The target is a 4Fe-4S ferredoxin-type domain-containing protein from a Nonomuraea species.

Target sequence: MSRAPDPLEEYHGLHVAPPQEGHERIAWASPAARCVRFRVRRHTCSGCAPCYEVCVAGGLSFVRRSADGVVHETVWTLTAETERIWGALLRGEAR

Starting antibody Fv, with heavy (H:) and light (L:) chains each numbered sequentially: VH: EVQLVESGGGLVQPGGSLRLSCATSGYTSDGYSVHWVRQAPGKGLEWVASIFVYVGIINYNQRFKGRFTISLDKSKRTAYLQMNSLRAEDTAVYYCASAEVSALDYWGQGTLVTVSS VL: DIQMTQSPSSLSASVGDRVTITCRASQSLDDFDDIDLHWYQQKPGKAPKVLISYVSELESGVPSRFSGSGSGTDFTLTISSLQPEDFATYYCQHYLDGIATFGQGTKVEIK

Predicted starting complex, target first:
């Protein structure tokens, strides 16, 4: 059962939904070594923890999670899989 | 600085084989991709194949299906293009190029492959 | 599979002219926050070099007379005041999941 929005919850950007019962467990890994550059394509609210980012490096994409000074990544993969993970995070279907 | 150097071009008869090499230097990690791009005399650029160094995923232009194989030796930081069953229309300058994201940021000087009797 | 079609195939222009080159994708590229559409300049006997990345971002050292724009299926490279060193062949290129697709090129010649 969903609750009514908390009036103190202000819009600060895109948010992930709370994890649903039976959600997929994403295999978070330590960040891979990368060259000088990568690009952030989109991200969740930067003032919230965790903050999630869709990134591209070396021509591959991944989701980056930042919380409490700790960074994790999904495996670097093709666009369709990264987009699947991103959508699942936003809907609470993965964490 | 990042540098790419192709080698292995030359004259080869139709039906022959040739292996091109692309030596990379200056990258501090495996977070890049290597591409082969060719250019026939007086013609435009034609993408041939790519390999993601970190994960080893390979892509080919279907035009070259079964004749060309890209591979990578990480310890030598060298990508290869094995070309088999060569034809006159494969005559071109073959460039290797690399991408840190999605643009081909760095290019080698090219190596000429001539397929002729 | 996405095809890239450039026009014109060639053009003649004078120093100081405004030049526009177009690149058309066979389907919309608007599915991403960044559009992986890049422009390259190639001079005879040389390897290509990246001129503009992600539709409109000038690479380091590229003069401000170059600009890129576009969305959907239609993209343009503009040279606002053509200089002698700008006579070259220009390519657009789209990237998706390891596949680089080039337009056929546009040769810019001195009139």
């Amino acid at each position: 059962m969903s609750r009514a929005p908390d009036p103190l919850e202000e819009y600060h950007g895109l948010h992930v939904a709370p994890p649903q019962e039976g959600h997929e467990r994403i295999a978070w890994a330590s960040p891979a070594a990368r060259c000088v550059r990568f690009r952030v394509r989109r991200h969740t609210c930067s003032g919230c923890a965790p903050c999630y980012e869709v990134c591209v490096a070396g021509g591959l994409s991944f989701v980056r999670r930042s919380a409490d000074g700790v960074v994790h990544e999904t495996v670097w993969t093709l666009t369709a899989e990264t987009e699947r993970i991103w959508g699942a995070l936003l809907r609470g279907e993965a964490r | 600085e990042v540098q790419l150097v192709e080698s292995g071009g030359g004259l080869v008869q139709p039906g022959g084989s040739l292996r091109l090499s692309c030596a990379t230097s200056g990258y501090t990690s495996d977070g890049y991709s290597v591409h082969w791009v060719r250019q026939a005399p007086g013609k435009g650029l034609e993408w041939v194949a790519s390999i993601f160094v970190y994960v080893g995923i390979i892509n080919y232009n279907q035009r070259f299906k079964g004749r060309f194989t890209i591979s990578l030796d990480k310890s030598k930081r060298t990508a290869y293009l094995q070309m088999n069953s060569l034809r006159a229309e494969d005559t071109a300058v073959y460039y290797c190029a690399s991408a840190e994201v999605s643009a081909l940021d760095y290019w080698g000087q090219g190596t000429l492959v001539t397929v002729s009797s | 599979d996405i095809q890239m079609t450039q026009s014109p195939s060639s053009l003649s222009a004078s120093v100081g002219d405004r030049v526009t080159i177009t690149c058309r994708a066979s389907q919309s590229l608007d599915d991403f926050d960044d559009i992986d559409l890049h422009w390259y300049q190639q001079k005879p006997g040389k390897a290509p070099k990246v001129l503009i990345s992600y539709v409109s971002e000038l690479e380091s050292g590229v003069p401000s007379r170059f600009s890129g724009s576009g969305s959907g299926t239609d993209f343009t490279l503009t040279i606002s005041s053509l200089q002698p060193e700008d006579f070259a062949t220009y390519y657009c290129q789209h990237y998706l999941d390891g596949i680089a697709t080039f337009g056929q090129g546009t040769k810019v010649e001195i009139k």

All structures and binding outcomes described here are computed predictions, not assay measurements.

The first candidate carries L:p.Asp34Asn in CDR-L1, where the aspartate forms salt bridges with target Arg39 and Arg41. It is predicted to bind more weakly than the starting design, which remains the current lead. The asparagine hydrogen-bonds to target Arg39, and L:Asp31 gains a salt bridge to target Arg42. Apparently neither makes up, in this setting, for the charge lost at L:34.

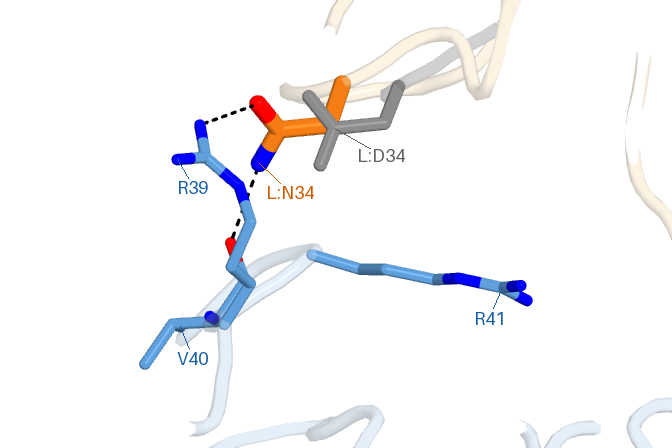
L:p.Asp34Asn, with the old side chain in gray, the new one in orange, and target Arg39, Val40 and Arg41 in blue. Only one of the repeated predictions is pictured each time, with dashes for its possible hydrogen bonds; the description keeps to bonds found in a majority of the models.

L:p.Asp34Tyr replaces the same arginine-bound aspartate with an aromatic residue. Predicted binding is weaker, and the substitution is dropped. The tyrosine lies against target Arg39 and Arg41, but in the loop as it stands, that contact seems to be worth less than the salt bridges.

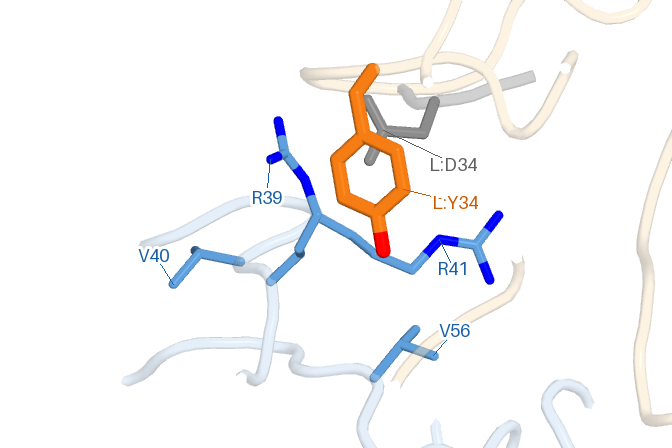
L:p.Asp34Tyr beside target Arg39, Val40, Arg41 and Val56.

Further along CDR-L1, L:p.Asp36Glu lengthens an acidic side chain that pairs with target Arg41. This candidate is predicted to bind more weakly, so the aspartate stays. Glutamate makes the same salt bridge, and the contacts alone do not explain the loss. Its extra methylene may be harder to accommodate or to hold still.

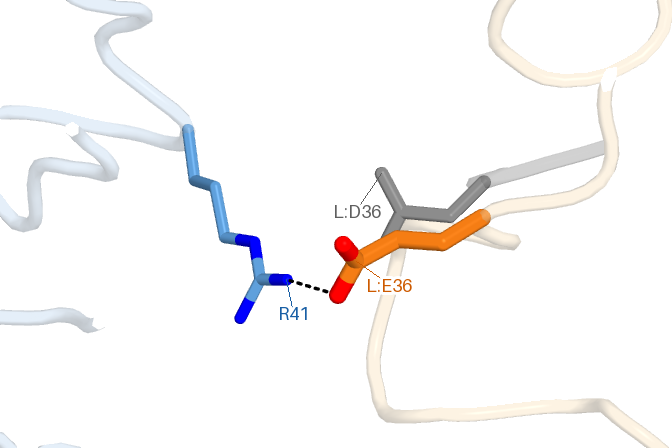
L:p.Asp36Glu with target Arg41.

In CDR-L3, L:p.Asp97Leu replaces an aspartate that rests against target Leu78 and Thr79 and hydrogen-bonds to the threonine's backbone and side chain. The candidate is predicted to bind far more weakly and is set aside. No reliable bound arrangement emerges, so the leucine's contacts are unknown. Its side chain cannot form hydrogen bonds, which suggests that the polar attachment to target Thr79 matters.

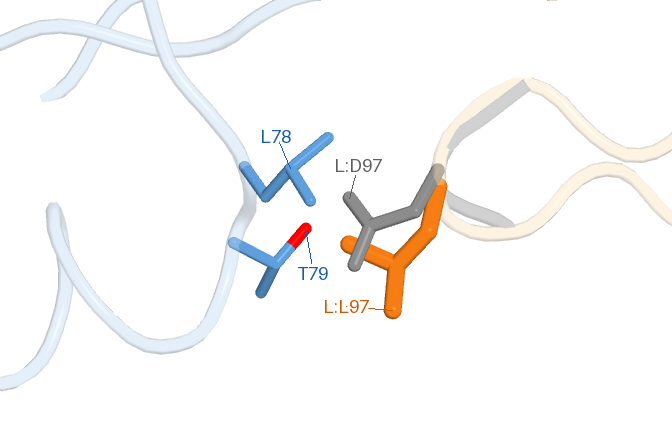
L:p.Asp97Leu, laid onto the earlier design's pose, with target Leu78 and Thr79.

Next door, L:p.Gly98Ile puts a branched side chain on a residue that has no persistent contact with the target. The result is predicted to bind more tightly and becomes the current lead. The isoleucine sits against target Gly59 and Leu60 and makes a main-chain hydrogen bond with that glycine. H:Ser33 also gains a hydrogen bond to the backbone of target Gly58, while H:Tyr27 and H:Ser29 lose packing against target Cys35 and Arg34. The likely benefit is a closer fit around the target's glycine-containing loop, with added nonpolar contact at its edge.

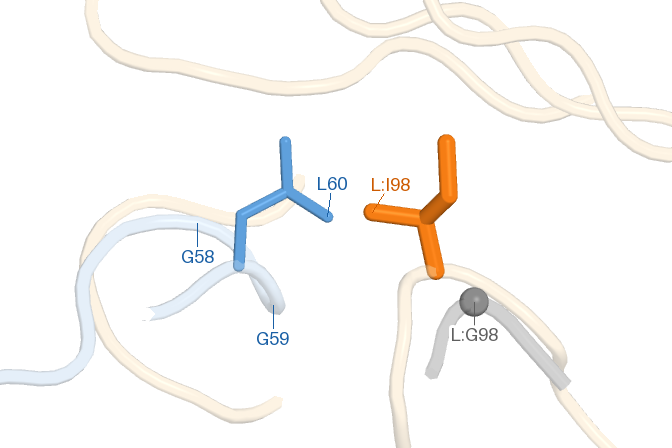
L:p.Gly98Ile near target Gly58, Gly59 and Leu60.

H:p.Val55Thr changes a CDR-H2 valine that only grazes target Leu60 and Trp76. Much weaker binding is predicted, and the valine is retained. The threonine touches target Trp76, H:Val101 gains a main-chain hydrogen bond with target Gly59, and H:Ala99 loses contact with target Gly58. These small shifts do not account for so large a loss, though a hydroxyl may be poorly suited to such hydrophobic neighbors.

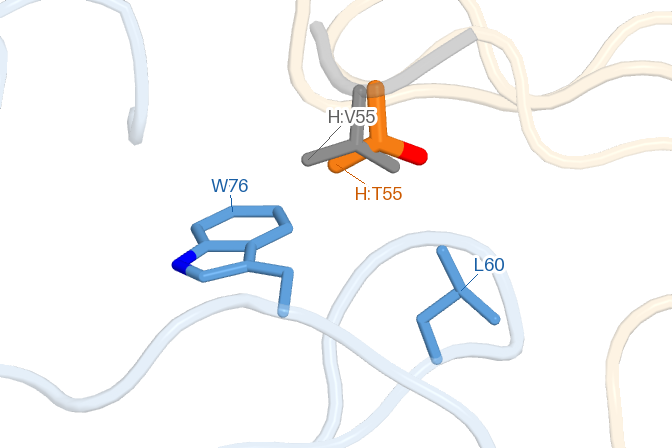
H:p.Val55Thr with target Leu60 and Trp76.

Back in CDR-L1, L:p.Asp31Phe exchanges an aspartate with no stable target partner for a hydrophobic ring. This candidate is predicted to bind more tightly and takes over as the current lead, keeping L:Ile98. The ring contacts target Arg41, Val54, Val56 and Ser61 in the strands, along with helical Thr79, Thr82 and Glu83. H:Val101 also gains contact with target Val56 and a main-chain hydrogen bond with target Gly59. The phenylalanine probably fills a partly nonpolar hollow between strands and helix, where burying a charge would be costly.

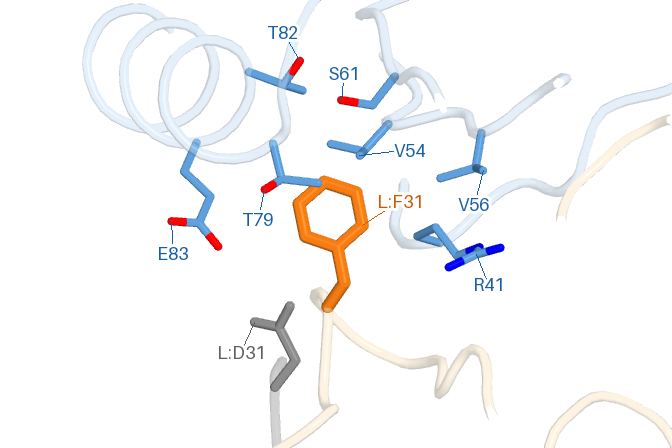
L:p.Asp31Phe among target Arg41, Val54, Val56, Ser61, Thr79, Thr82 and Glu83.

L:p.Phe31Leu swaps that ring, which spans the target's strands and helix, for a smaller aliphatic group. The prediction is for far weaker binding, so phenylalanine stays. Leucine finds no lasting contact, L:Asp33 loses its main-chain hydrogen bond with target Arg41, and L:Leu96 parts from target Val56. Hydrophobicity alone appears insufficient here without the ring's reach and flat shape.

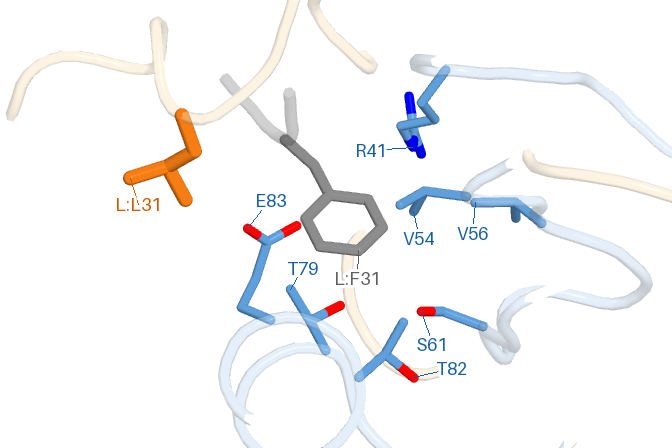
L:p.Phe31Leu with target Arg41, Val54, Val56, Ser61, Thr79, Thr82 and Glu83.

With L:p.Asp36Ile, a nonpolar residue takes the place of the aspartate salt-bridged to target Arg41. The candidate is predicted to bind much more weakly and is not kept. Isoleucine does not engage the target consistently, and nearby L:Phe31, L:Asp33 and L:Leu96 lose contacts as well. Taken with the glutamate result, this suggests that the position needs both a negative charge and a short side chain.

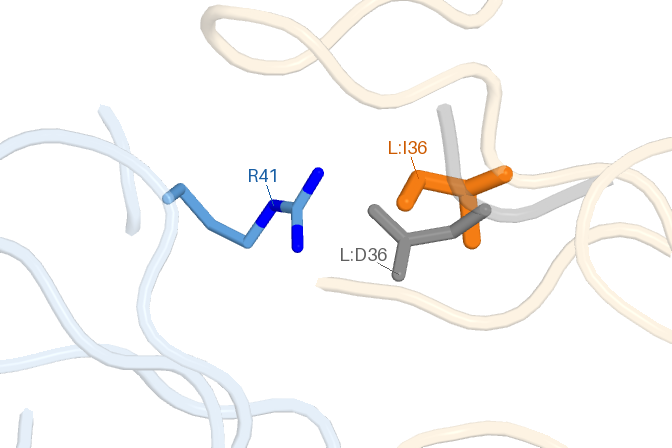
L:p.Asp36Ile and target Arg41.

In CDR-H1, H:p.Asp30Tyr replaces an aspartate that lies against target Arg34 and forms a salt bridge with it. Predicted binding is about the same, and the current lead stands. The tyrosine has no settled target contact, so the salt bridge seems dispensable. An ion pair on a loop may gain little over leaving both charges in water.

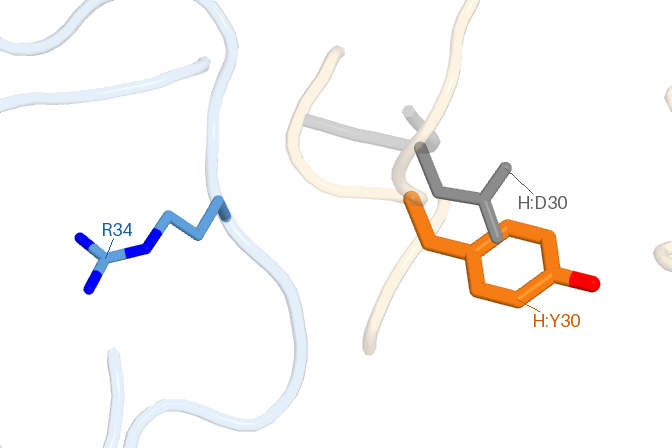
H:p.Asp30Tyr with target Arg34.

L:p.Phe32Tyr adds a hydroxyl to a CDR-L1 ring that, in the current lead, nestles against target Arg41, Arg42, Val54, Glu83 and Trp86. This candidate is expected to bind far more weakly and is discarded. The tyrosine touches target Thr79 and Glu83 instead, and neighboring L:Phe31 loses target Val54, Val56 and Ser61. A plausible reading is that the hydroxyl does not fit the original site, so both rings are displaced.

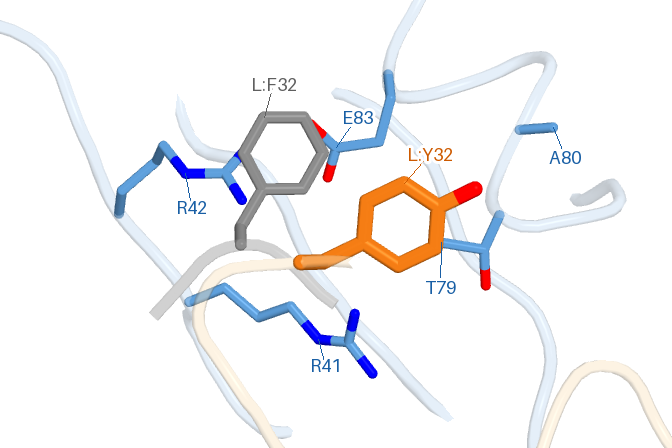
L:p.Phe32Tyr, with the old binder laid onto the new pose, near target Arg41, Arg42, Thr79, Ala80 and Glu83.

H:p.Phe52Asn puts a small amide in place of a CDR-H2 ring that contacts target Gly58, Leu60 and Trp76. Tighter binding is predicted, making this the current lead. The asparagine still touches target Leu60 and now hydrogen-bonds to the backbone of target Gly58. That glycine also gains a main-chain hydrogen bond with H:Gly31 and packing from H:Ser33, while H:Tyr54 picks up target Trp76, although some contacts elsewhere are lost. The smaller, polar residue probably lets the heavy chain settle against exposed target backbone.

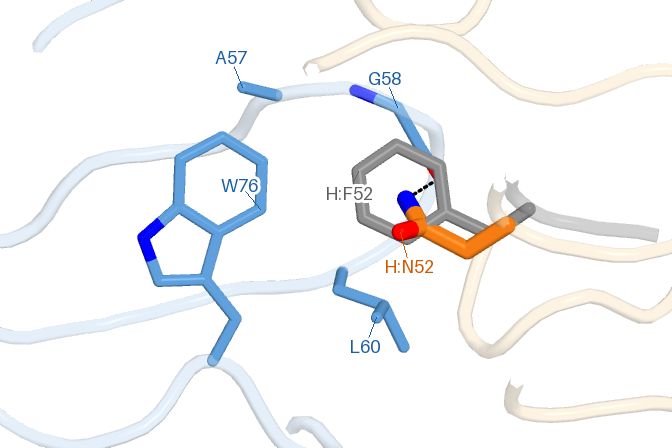
H:p.Phe52Asn beside target Ala57, Gly58, Leu60 and Trp76.

In CDR-H3, H:p.Glu100Asp shortens a glutamate that leans on target Arg37, forms a salt bridge with it, and shares a main-chain hydrogen bond with target Gly58. Modelled binding hardly changes, and glutamate is retained. Aspartate preserves all these interactions, which suggests that side-chain length is not critical here.

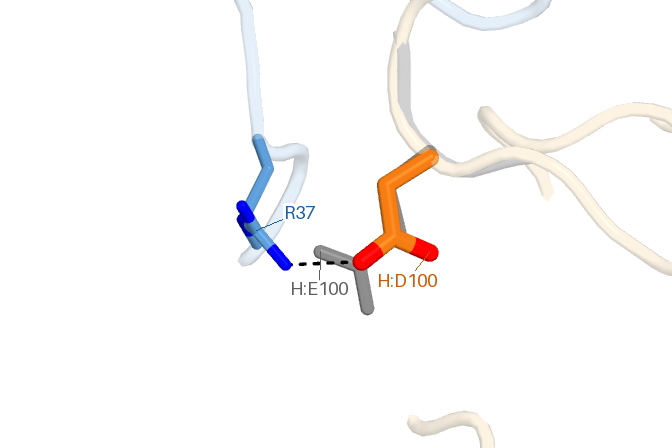
H:p.Glu100Asp with target Arg37.

L:p.Asp34Tyr now appears on the current lead, where the aspartate still pairs with target Arg39 and Arg41. This time the candidate is predicted to bind about as tightly as its parent, though it is not adopted. The tyrosine rests on target Arg41, the salt bridges disappear, and some neighboring contacts go with them. The contacts do not show why the earlier penalty is gone, but the substitutions acquired since may make the interface less dependent on this charge. A result in one background need not hold in another.

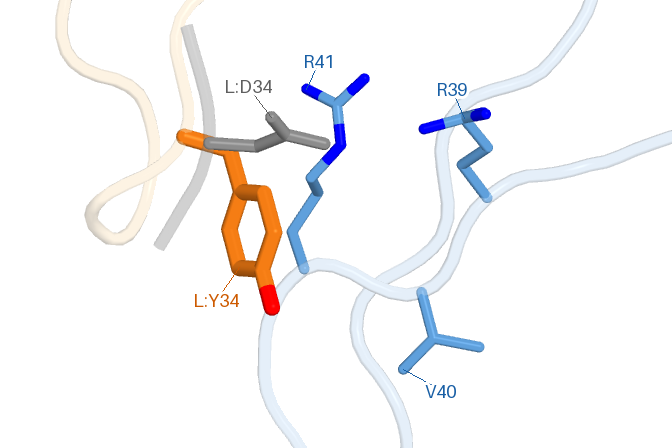
L:p.Asp34Tyr near target Arg39, Val40 and Arg41.

H:p.Tyr54Ile replaces a CDR-H2 tyrosine that touches target Ala32 and Trp76. The predicted affinity is essentially unchanged, leaving the current lead in place. Isoleucine reaches the same residues, and adjacent H:Val55 gains contact with target Leu60 and Trp76. This patch seems to need nonpolar surface rather than a ring or a hydroxyl in particular.

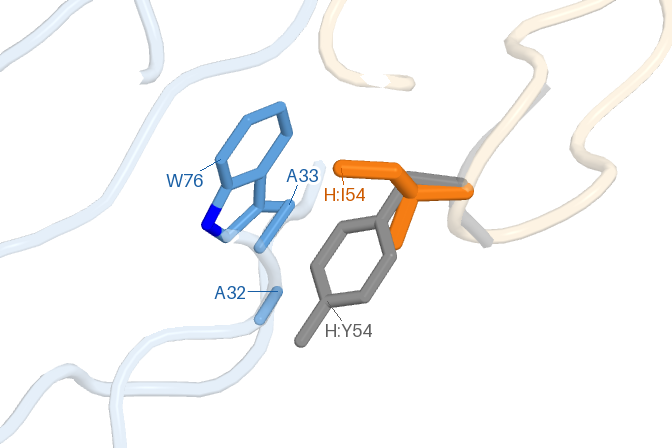
H:p.Tyr54Ile with target Ala32, Ala33 and Trp76.

H:p.Glu100Met removes the charge from the residue that pairs with target Arg37 and bonds through its backbone to target Gly58. The candidate comes out level in predicted binding and is not carried forward. Methionine lies along the arginine and keeps the main-chain hydrogen bond. Since glutamate, aspartate and methionine share those features, they probably matter more than the salt bridge.

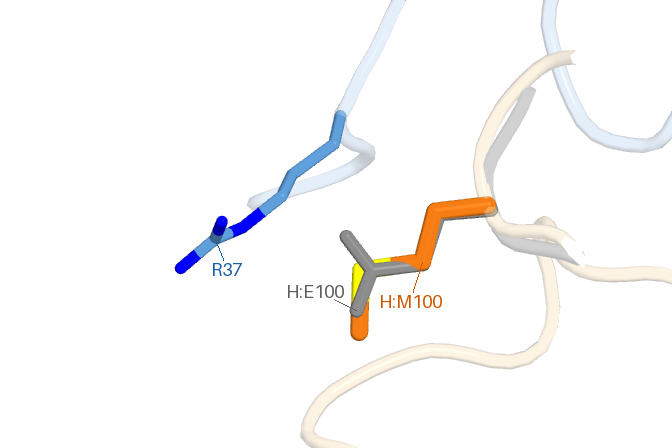
H:p.Glu100Met beside target Arg37.

H:p.Tyr54Leu places another aliphatic residue where tyrosine meets target Ala32 and Trp76. No appreciable change in binding is predicted, and tyrosine stays. Leucine maintains those contacts, and H:Val55 again meets target Leu60 and Trp76. As with isoleucine, the site appears to accept hydrophobic side chains of different shapes.

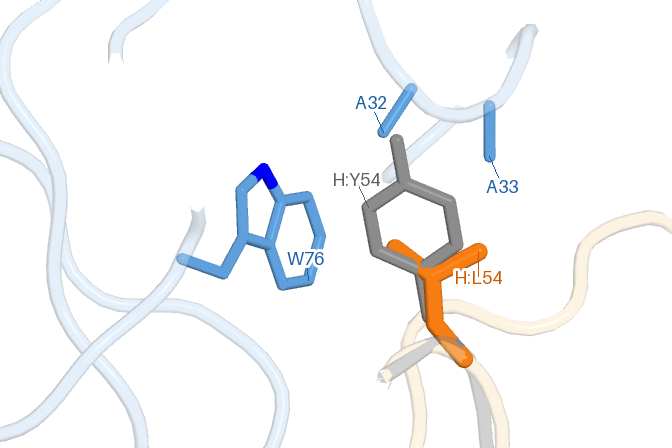
H:p.Tyr54Leu near target Ala32, Ala33 and Trp76.

The best design overall combines L:p.Gly98Ile, L:p.Asp31Phe and H:p.Phe52Asn. It is predicted to bind far more tightly than the starting Fv, and its interface is modelled with confidence.

Final sequence: VH: EVQLVESGGGLVQPGGSLRLSCATSGYTSDGYSVHWVRQAPGKGLEWVASINVYVGIINYNQRFKGRFTISLDKSKRTAYLQMNSLRAEDTAVYYCASAEVSALDYWGQGTLVTVSS VL: DIQMTQSPSSLSASVGDRVTITCRASQSLDFFDDIDLHWYQQKPGKAPKVLISYVSELESGVPSRFSGSGSGTDFTLTISSLQPEDFATYYCQHYLDIIATFGQGTKVEIK

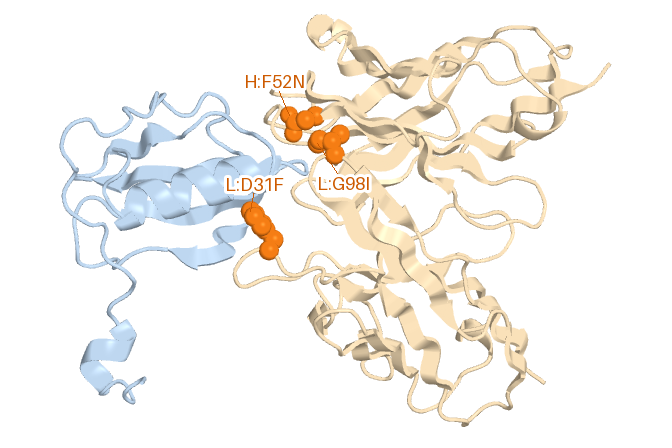
The whole final complex, with the target in pale blue, the binder in pale orange, and side chains that differ from the start as orange spheres.

Against this target, the predictions favor phenylalanines at L:31 and L:32, covering the region where the strands around target Val54 and Val56 meet the helix bearing Glu83 and Trp86. Acidic light-chain residues border them, facing target Arg39, Arg41 and Arg42. Of those tested, L:Asp36 appears to need both its charge and its short reach, whereas L:Asp34 can give way to tyrosine in the improved design.

Around target Gly58, Gly59 and Leu60, the predictions favor hydrogen bonds to the backbone combined with close packing, supplied by the small amide of H:Asn52 and by L:Ile98 and H:Val101. L:Asp97 provides a polar attachment to target Thr79. There is more freedom at H:30, at H:54 among sizeable hydrophobic residues, and at H:100, where charge seems optional.

The changes to avoid are shrinking L:Phe31 to leucine, introducing a hydroxyl at L:32 or H:55, and making L:Asp36 or L:Asp97 hydrophobic. Several of these look conservative on paper, yet each is predicted to weaken binding greatly.